User: Which surface of this archaeal manganese transport regulator does my 64-residue minibinder cover?

Target: MLETGSRIEALMRAHKRERGSVKLAEEYLEAVYEILQQRDGRVRPVDVAKALNVAPSTVKKVITRLCEKGYLRYQPYKVLELTEEGLARVRQLKHRHDTVSKLFQTLGLDELSAEVEAERMEHSLSETSTAVLEALLNTLESDLEVLHRVRSGVSEVLVGGGFLRRKD

Starting binder: NKEFDELKAAIRAILEAFRESSEESFKIMAHALRVLLETMKQNGKGSPEMIDELLKLIDEIENS

Modelled complex:
Amino acid sequence: MLETGSRIEALMRAHKRERGSVKLAEEYLEAVYEILQQRDGRVRPVDVAKALNVAPSTVKKVITRLCEKGYLRYQPYKVLELTEEGLARVRQLKHRHDTVSKLFQTLGLDELSAEVEAERMEHSLSETSTAVLEALLNTLESDLEVLHRVRSGVSEVLVGGGFLRRKD
Amino acid sequence: NKEFDELKAAIRAILEAFRESSEESFKIMAHALRVLLETMKQNGKGSPEMIDELLKLIDEIENS
Repeated sequence: MLETGSRIEALMRAHKRERGSVKLAEEYLEAVYEILQQRDGRVRPVDVAKALNVAPSTVKKVITRLCEKGYLRYQPYKVLELTEEGLARVRQLKHRHDTVSKLFQTLGLDELSAEVEAERMEHSLSETSTAVLEALLNTLESDLEVLHRVRSGVSEVLVGGGFLRRKD
Repeated sequence: NKEFDELKAAIRAILEAFRESSEESFKIMAHALRVLLETMKQNGKGSPEMIDELLKLIDEIENS
């Protein structure tokens, strides 16, 4: 519940900030996946519209686009199914999300802020970009001196901005 | 060198993505990448000339 709720919340916050994004349908793919995982039964477009609190016409457009991309299967009066390609894309996006979120938390952001930032940017990153971020994260996790140097500079940059709001 | 060009493109894409999120996120990531690169150079990991070029790239992006 909390993990699913956090991802849906991050999607809604990111969507509001990036109104008119050309990647809207793919940004919904993770939310659709989470809804499908939560439901023991069959999921229809109306169930998605209800879960996300968005207009049915918007959901229809999203589902149509995801079907065109090969990520979903849907026939009228049937239920939604993820394709193998859709599942692979979700796993890729989740990996990017987790990498970015963990990186921000390592840098000092609280968990919810890190999740929101990760959701915003995961669709803009390539596999090569993700690999670079993973290398950075691994270094920060394995080298305390590097971590301290990074955090020192981050604190100086953001003291007046309020971006890092941790209680230590 | 195709691999190096891909690395430069990846760094640019990362910084542009973070800047789209916020200027604060951009500054944080630029700093983190600089520290990583400087540490690699100090530890003799990688070509110093290539690392300097990547550091210059980050400076150029920050000033654009």

Reply: It covers a largely hydrophobic, helical face. The binder's first helix lies against target F104, M121, V132 and L133, while its second covers target L136, V150, V154 and L158. Target E117 and R149 offer charged partners. The structures and binding outcomes here are all computed predictions, not assay results.

User: Taking the best design so far as the parent each time, evaluate the effect of E6->N on affinity.

Reply: Predicted affinity decreases, so the parent stays. In the first helix, both glutamate and asparagine only graze target T128. The mutation removes a negative charge, but the contacts don't explain the loss.

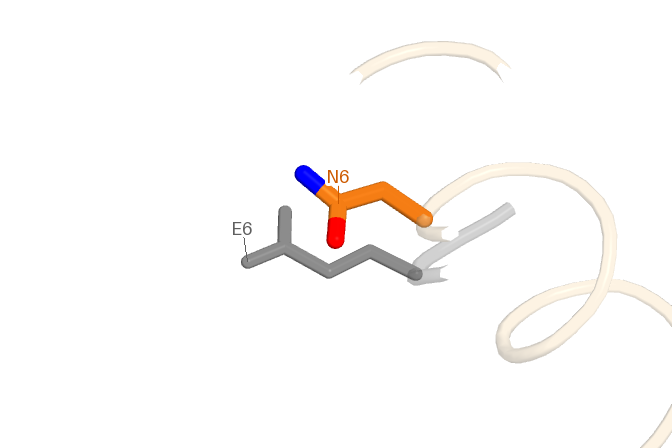
E6->N, with the old side chain gray and the new one orange; target residues, blue in close-ups, are too distant to appear here. These views use one predicted model apiece and draw its polar contacts as dashes; the text counts only contacts that most of the models share.

User: Rate M29->K: helps, hurts, or neutral?

Reply: It hurts predicted binding and is dropped. Methionine in the second helix nestles against target L103, L133 and L136. The mutant binds in a different modelled pose, its lysine forming salt bridges with target E27 and E119. The original hydrophobic patch probably accommodates a charge poorly.

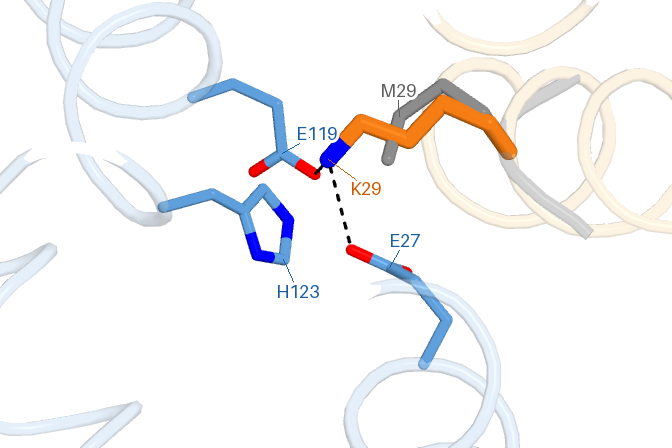
M29->K near target E27, E119 and H123, with the old binder overlaid on the new pose.

User: What happens to affinity with F18->D + S22->Y?

Reply: Predicted affinity holds steady, and the parent stays. Binder F18, in the first helix, rests against target F104 and M121. Aspartate keeps the M121 contact but sits near the like charge of target E117. In the binder's loop, serine has no lasting contact, whereas tyrosine brushes target E117 and F163. The mutations might offset each other, but neither is tested alone.

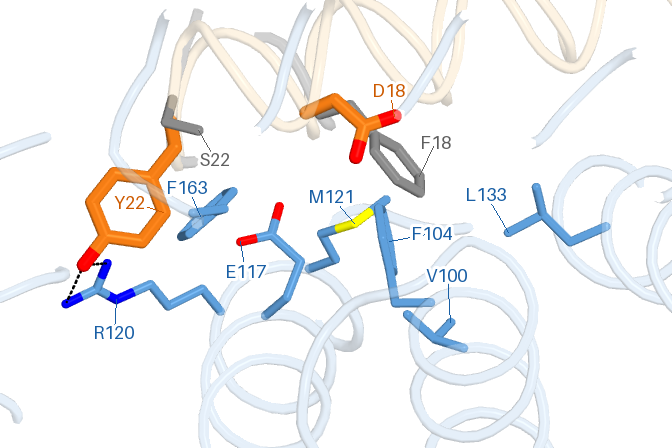
F18->D + S22->Y, with target residues including F104, E117, M121 and F163.

User: Does L7->F give better affinity than the parent has?

Reply: No, predicted affinity is about equal, so leucine stays. The larger ring turns a glancing contact between the first helix and target V132 into closer packing, with no evident benefit.

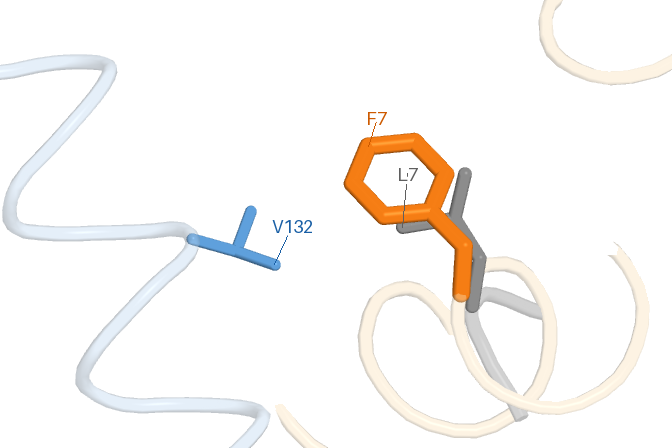
L7->F beside target V132.

User: Assess whether I14->M damages binding.

Reply: It doesn't; modelled binding is stable, and the parent is unchanged. Both side chains reach from the first helix to target S129, V132 and L133. Flexible, nonpolar methionine seems an adequate substitute, although some contacts shift elsewhere.

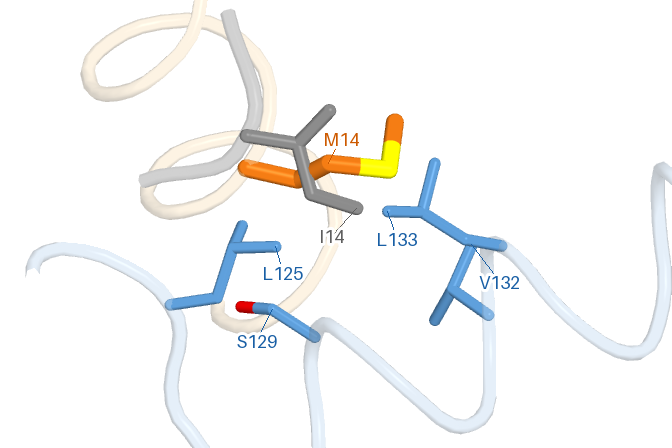
I14->M among target L125, S129, V132 and L133.

User: Evaluate the effect of A10->S + I14->F.

Reply: Computed affinity decreases, and both first-helix mutations are dropped. Alanine sits against target T128 and makes a backbone hydrogen bond with target S129, while serine only skims them. Phenylalanine keeps isoleucine's partners, but binder M29 loses target L133 and L136. Added polarity or added bulk could be responsible.

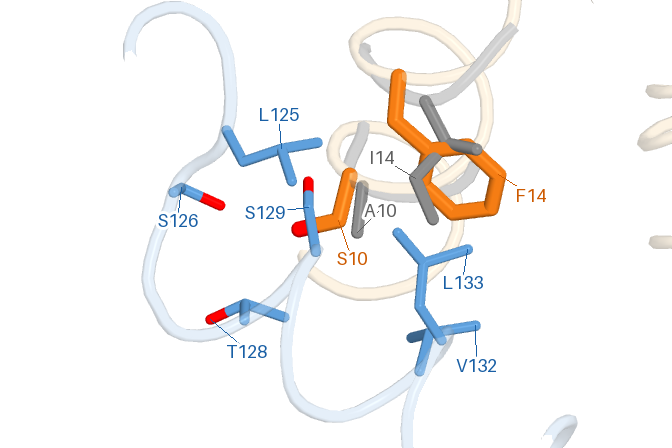
A10->S + I14->F, with target residues including T128, S129, V132 and L133.

User: Is V35->G helpful, harmful or neutral?

Reply: It is predicted to be harmful, so valine stays. From the second helix, valine presses against target R149 and V150. Glycine hardly reaches V150, and target R149 loses its salt bridge with binder E38 and its backbone hydrogen bond with binder H31. Removing the side chain probably leaves a gap, and glycine may also loosen the helix.

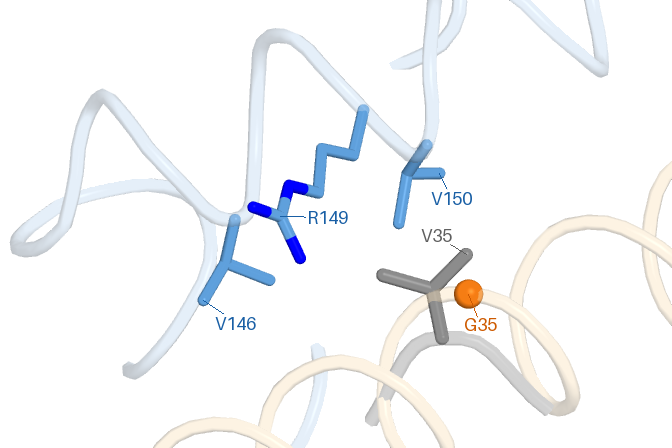
V35->G opposite target V146, R149 and V150.

User: What happens when L36->V is introduced?

Reply: Predicted affinity rises, and this mutant becomes the parent. Valine keeps leucine's contacts from the second helix to target L136 and T139, while binder E24 gains a contact with target G161. A shorter hydrophobic side chain may let the helix settle more comfortably, though the local partners alone don't explain the gain.

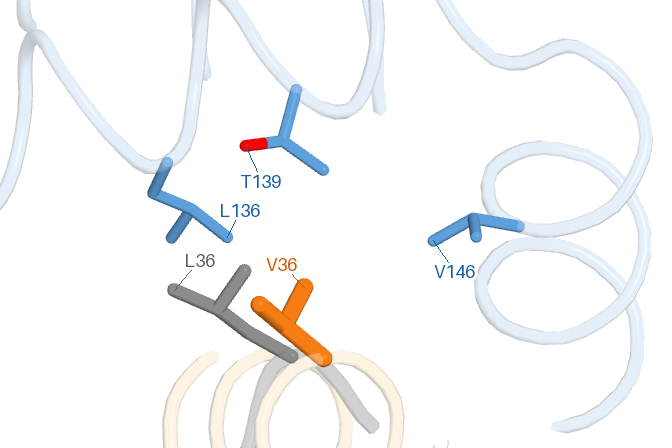
L36->V beside target L136, T139 and V146.

User: Does S21->K improve on this parent's affinity?

Reply: No, expected affinity is poorer, so serine stays. At the end of the first helix, it hydrogen-bonds to target E117. Lysine scarcely meets that glutamate despite its opposite charge, and binder S25 loses contact with target F104. A short hydrogen-bond donor seems to fit the spacing better.

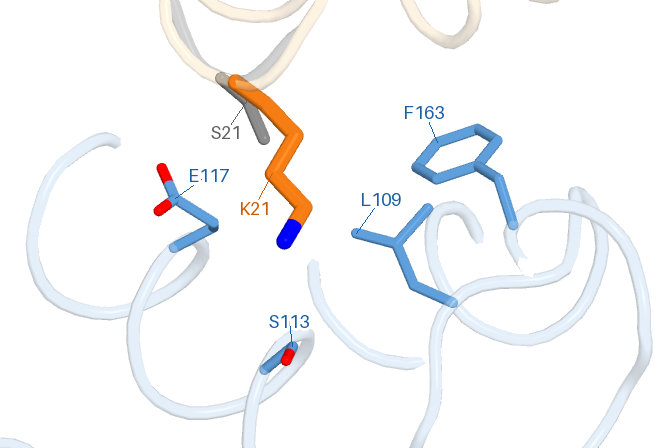
S21->K near target L109, S113, E117 and F163, with the old binder overlaid on the new pose.

User: Assess whether I14->Q + S21->Q damages binding.

Reply: It does; predicted binding suffers, and neither is kept. Binder Q14 loses target S129 and places a polar amide against hydrophobic target V132 and L133. Binder Q21 trades the hydrogen bond to target E117 for contact with target R120 and M121. Either first-helix change could account for the loss.

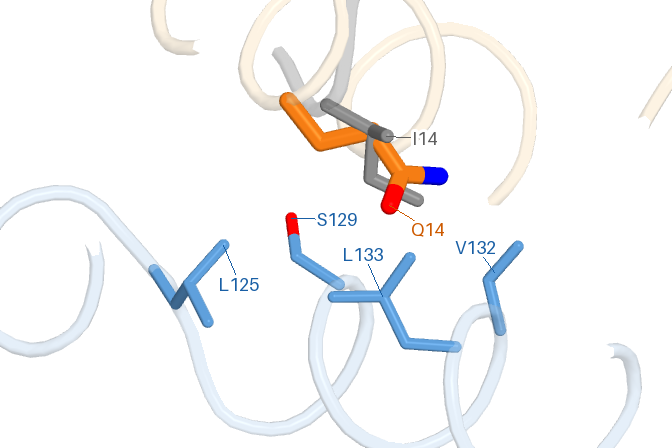
I14->Q among target L125, S129, V132 and L133.

User: Evaluate the effect of E23->K.

Reply: There is no discernible effect on predicted affinity, and the parent stays. Neither side chain at this second-helix position touches the target consistently, which probably explains why reversing the charge is tolerated.

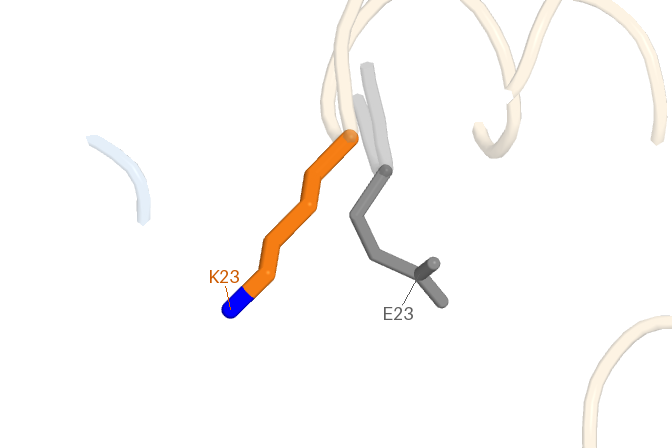
E23->K, with no target residue near enough to be drawn.

User: How would you rate L7->F + E24->Y?

Reply: Neutral in the predictions, so neither is carried forward. Phenylalanine again fits against target V132. Early in the second helix, tyrosine keeps glutamate's contacts with target G161 and F163 and adds target V157. More contact evidently need not mean tighter modelled binding.

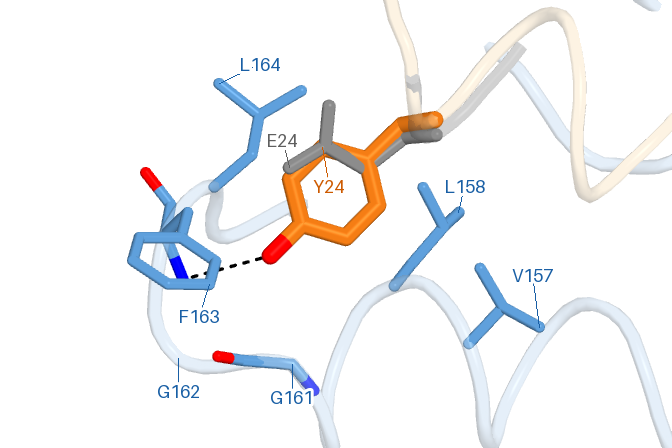
E24->Y, with target residues including V157, G161 and F163.

User: What happens to affinity with E24->D?

Reply: Computed affinity holds steady, and glutamate stays. The shorter aspartate meets target L158 in place of G161 and F163. Together with the tyrosine mutant, this suggests a position that accepts varied side chains.

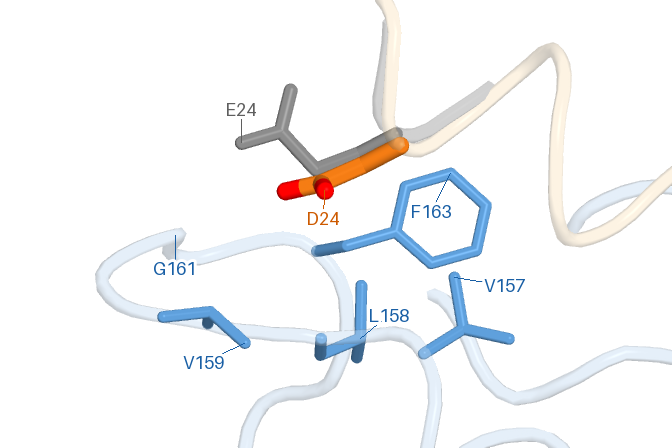
E24->D, with target residues including L158, G161 and F163.

User: Does H31->V + L33->F give better affinity than the parent has?

Reply: Yes, predicted affinity is better, and this mutant becomes the parent. Both positions lie in the second helix. Histidine touches target V150 and G153 and hydrogen-bonds to the backbone of target R149 and V150. Valine gives up those bonds and lies against target G153, V154 and V157. Leucine only grazes target L136, whereas phenylalanine rests on both it and target V132.

Elsewhere, binder S25 gains a hydrogen bond to target E117, while binder M29 loses target L133 and L136. A better hydrophobic fit is a plausible reason for the gain, but neither mutation can be credited alone.

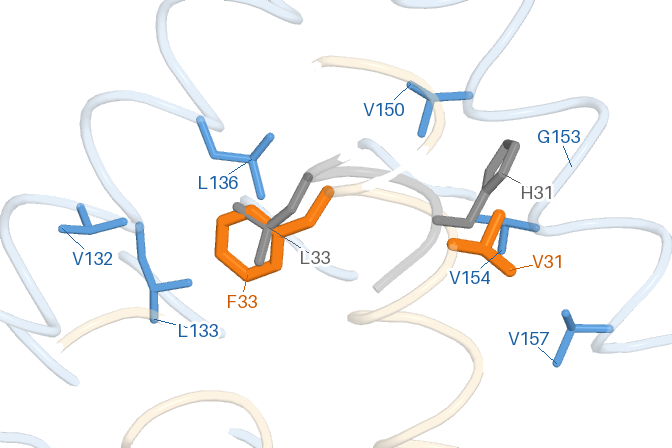
H31->V + L33->F, with target residues including V132, L136, G153, V154 and V157.

User: Assess whether F33->Y damages binding.

Reply: It doesn't; predicted binding is stable, and phenylalanine stays. Tyrosine holds on to target L136 but loses target V132, which binder A10 now touches. The interface appears to absorb the added hydroxyl by rearranging.

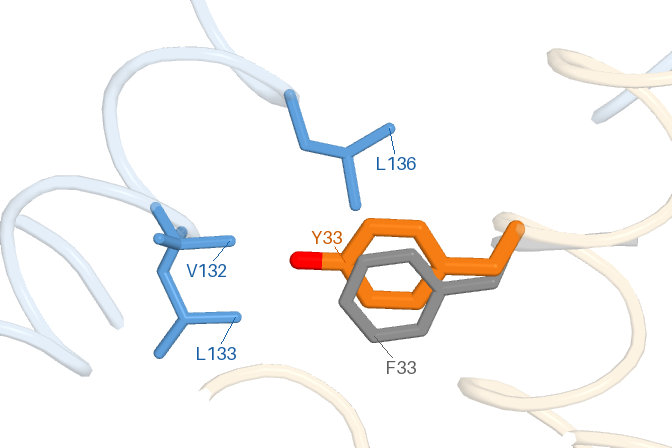
F33->Y beside target V132, L133 and L136.

User: Evaluate the effect of F18->W.

Reply: Modelled affinity shows no discernible change, so the parent stays. Tryptophan retains phenylalanine's contacts with target V100, F104 and M121, adds target L133 and hydrogen-bonds to target E117. Meanwhile, binder V31 loses target V154 and binder A32 loses target L107, which may cancel those gains.

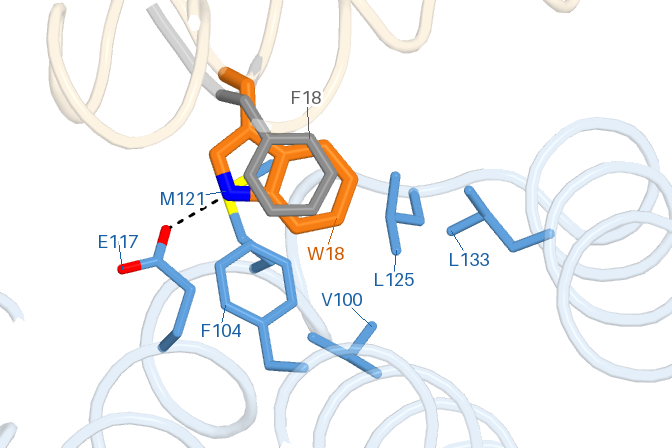
F18->W, with target residues including V100, F104, E117, M121 and L133.

User: Which design is best overall?

Reply: The one carrying H31->V + L33->F + L36->V. It is predicted to bind far better than the starting binder, and its interface is modelled with confidence.

Final binder: NKEFDELKAAIRAILEAFRESSEESFKIMAVAFRVVLETMKQNGKGSPEMIDELLKLIDEIENS

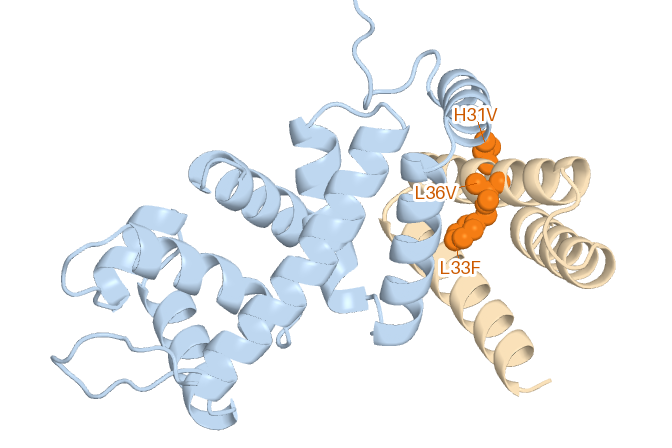
The whole final complex, with the target pale blue, the binder pale orange and the side chains changed from the start as orange spheres.

User: What does this target want from a binder?

Reply: The predictions favor two helices presenting well-fitted hydrophobic side chains. On the first, binder position 14 suits isoleucine or methionine against target V132 and L133. An aromatic ring at binder position 18 covers target F104 and M121, though aspartate is tolerated alongside S22->Y.

On the second helix, they favor compact valines at binder positions 31, 35 and 36, facing target V154, V150 and L136 respectively, together with an aromatic ring at 33 over target L136. Binder I28 and M29 add nonpolar contact. Among the polar contacts, the small serines at binder positions 21 and 25 hydrogen-bond to target E117, and binder Q42 to target R149.

The predictions argue against lysine at binder position 21 or 29, glycine at 35 and asparagine at 6, as well as the pairs A10->S + I14->F and I14->Q + S21->Q. Extra bulk at binder positions 7, 18 and 24 is tolerated but brings no predicted gain.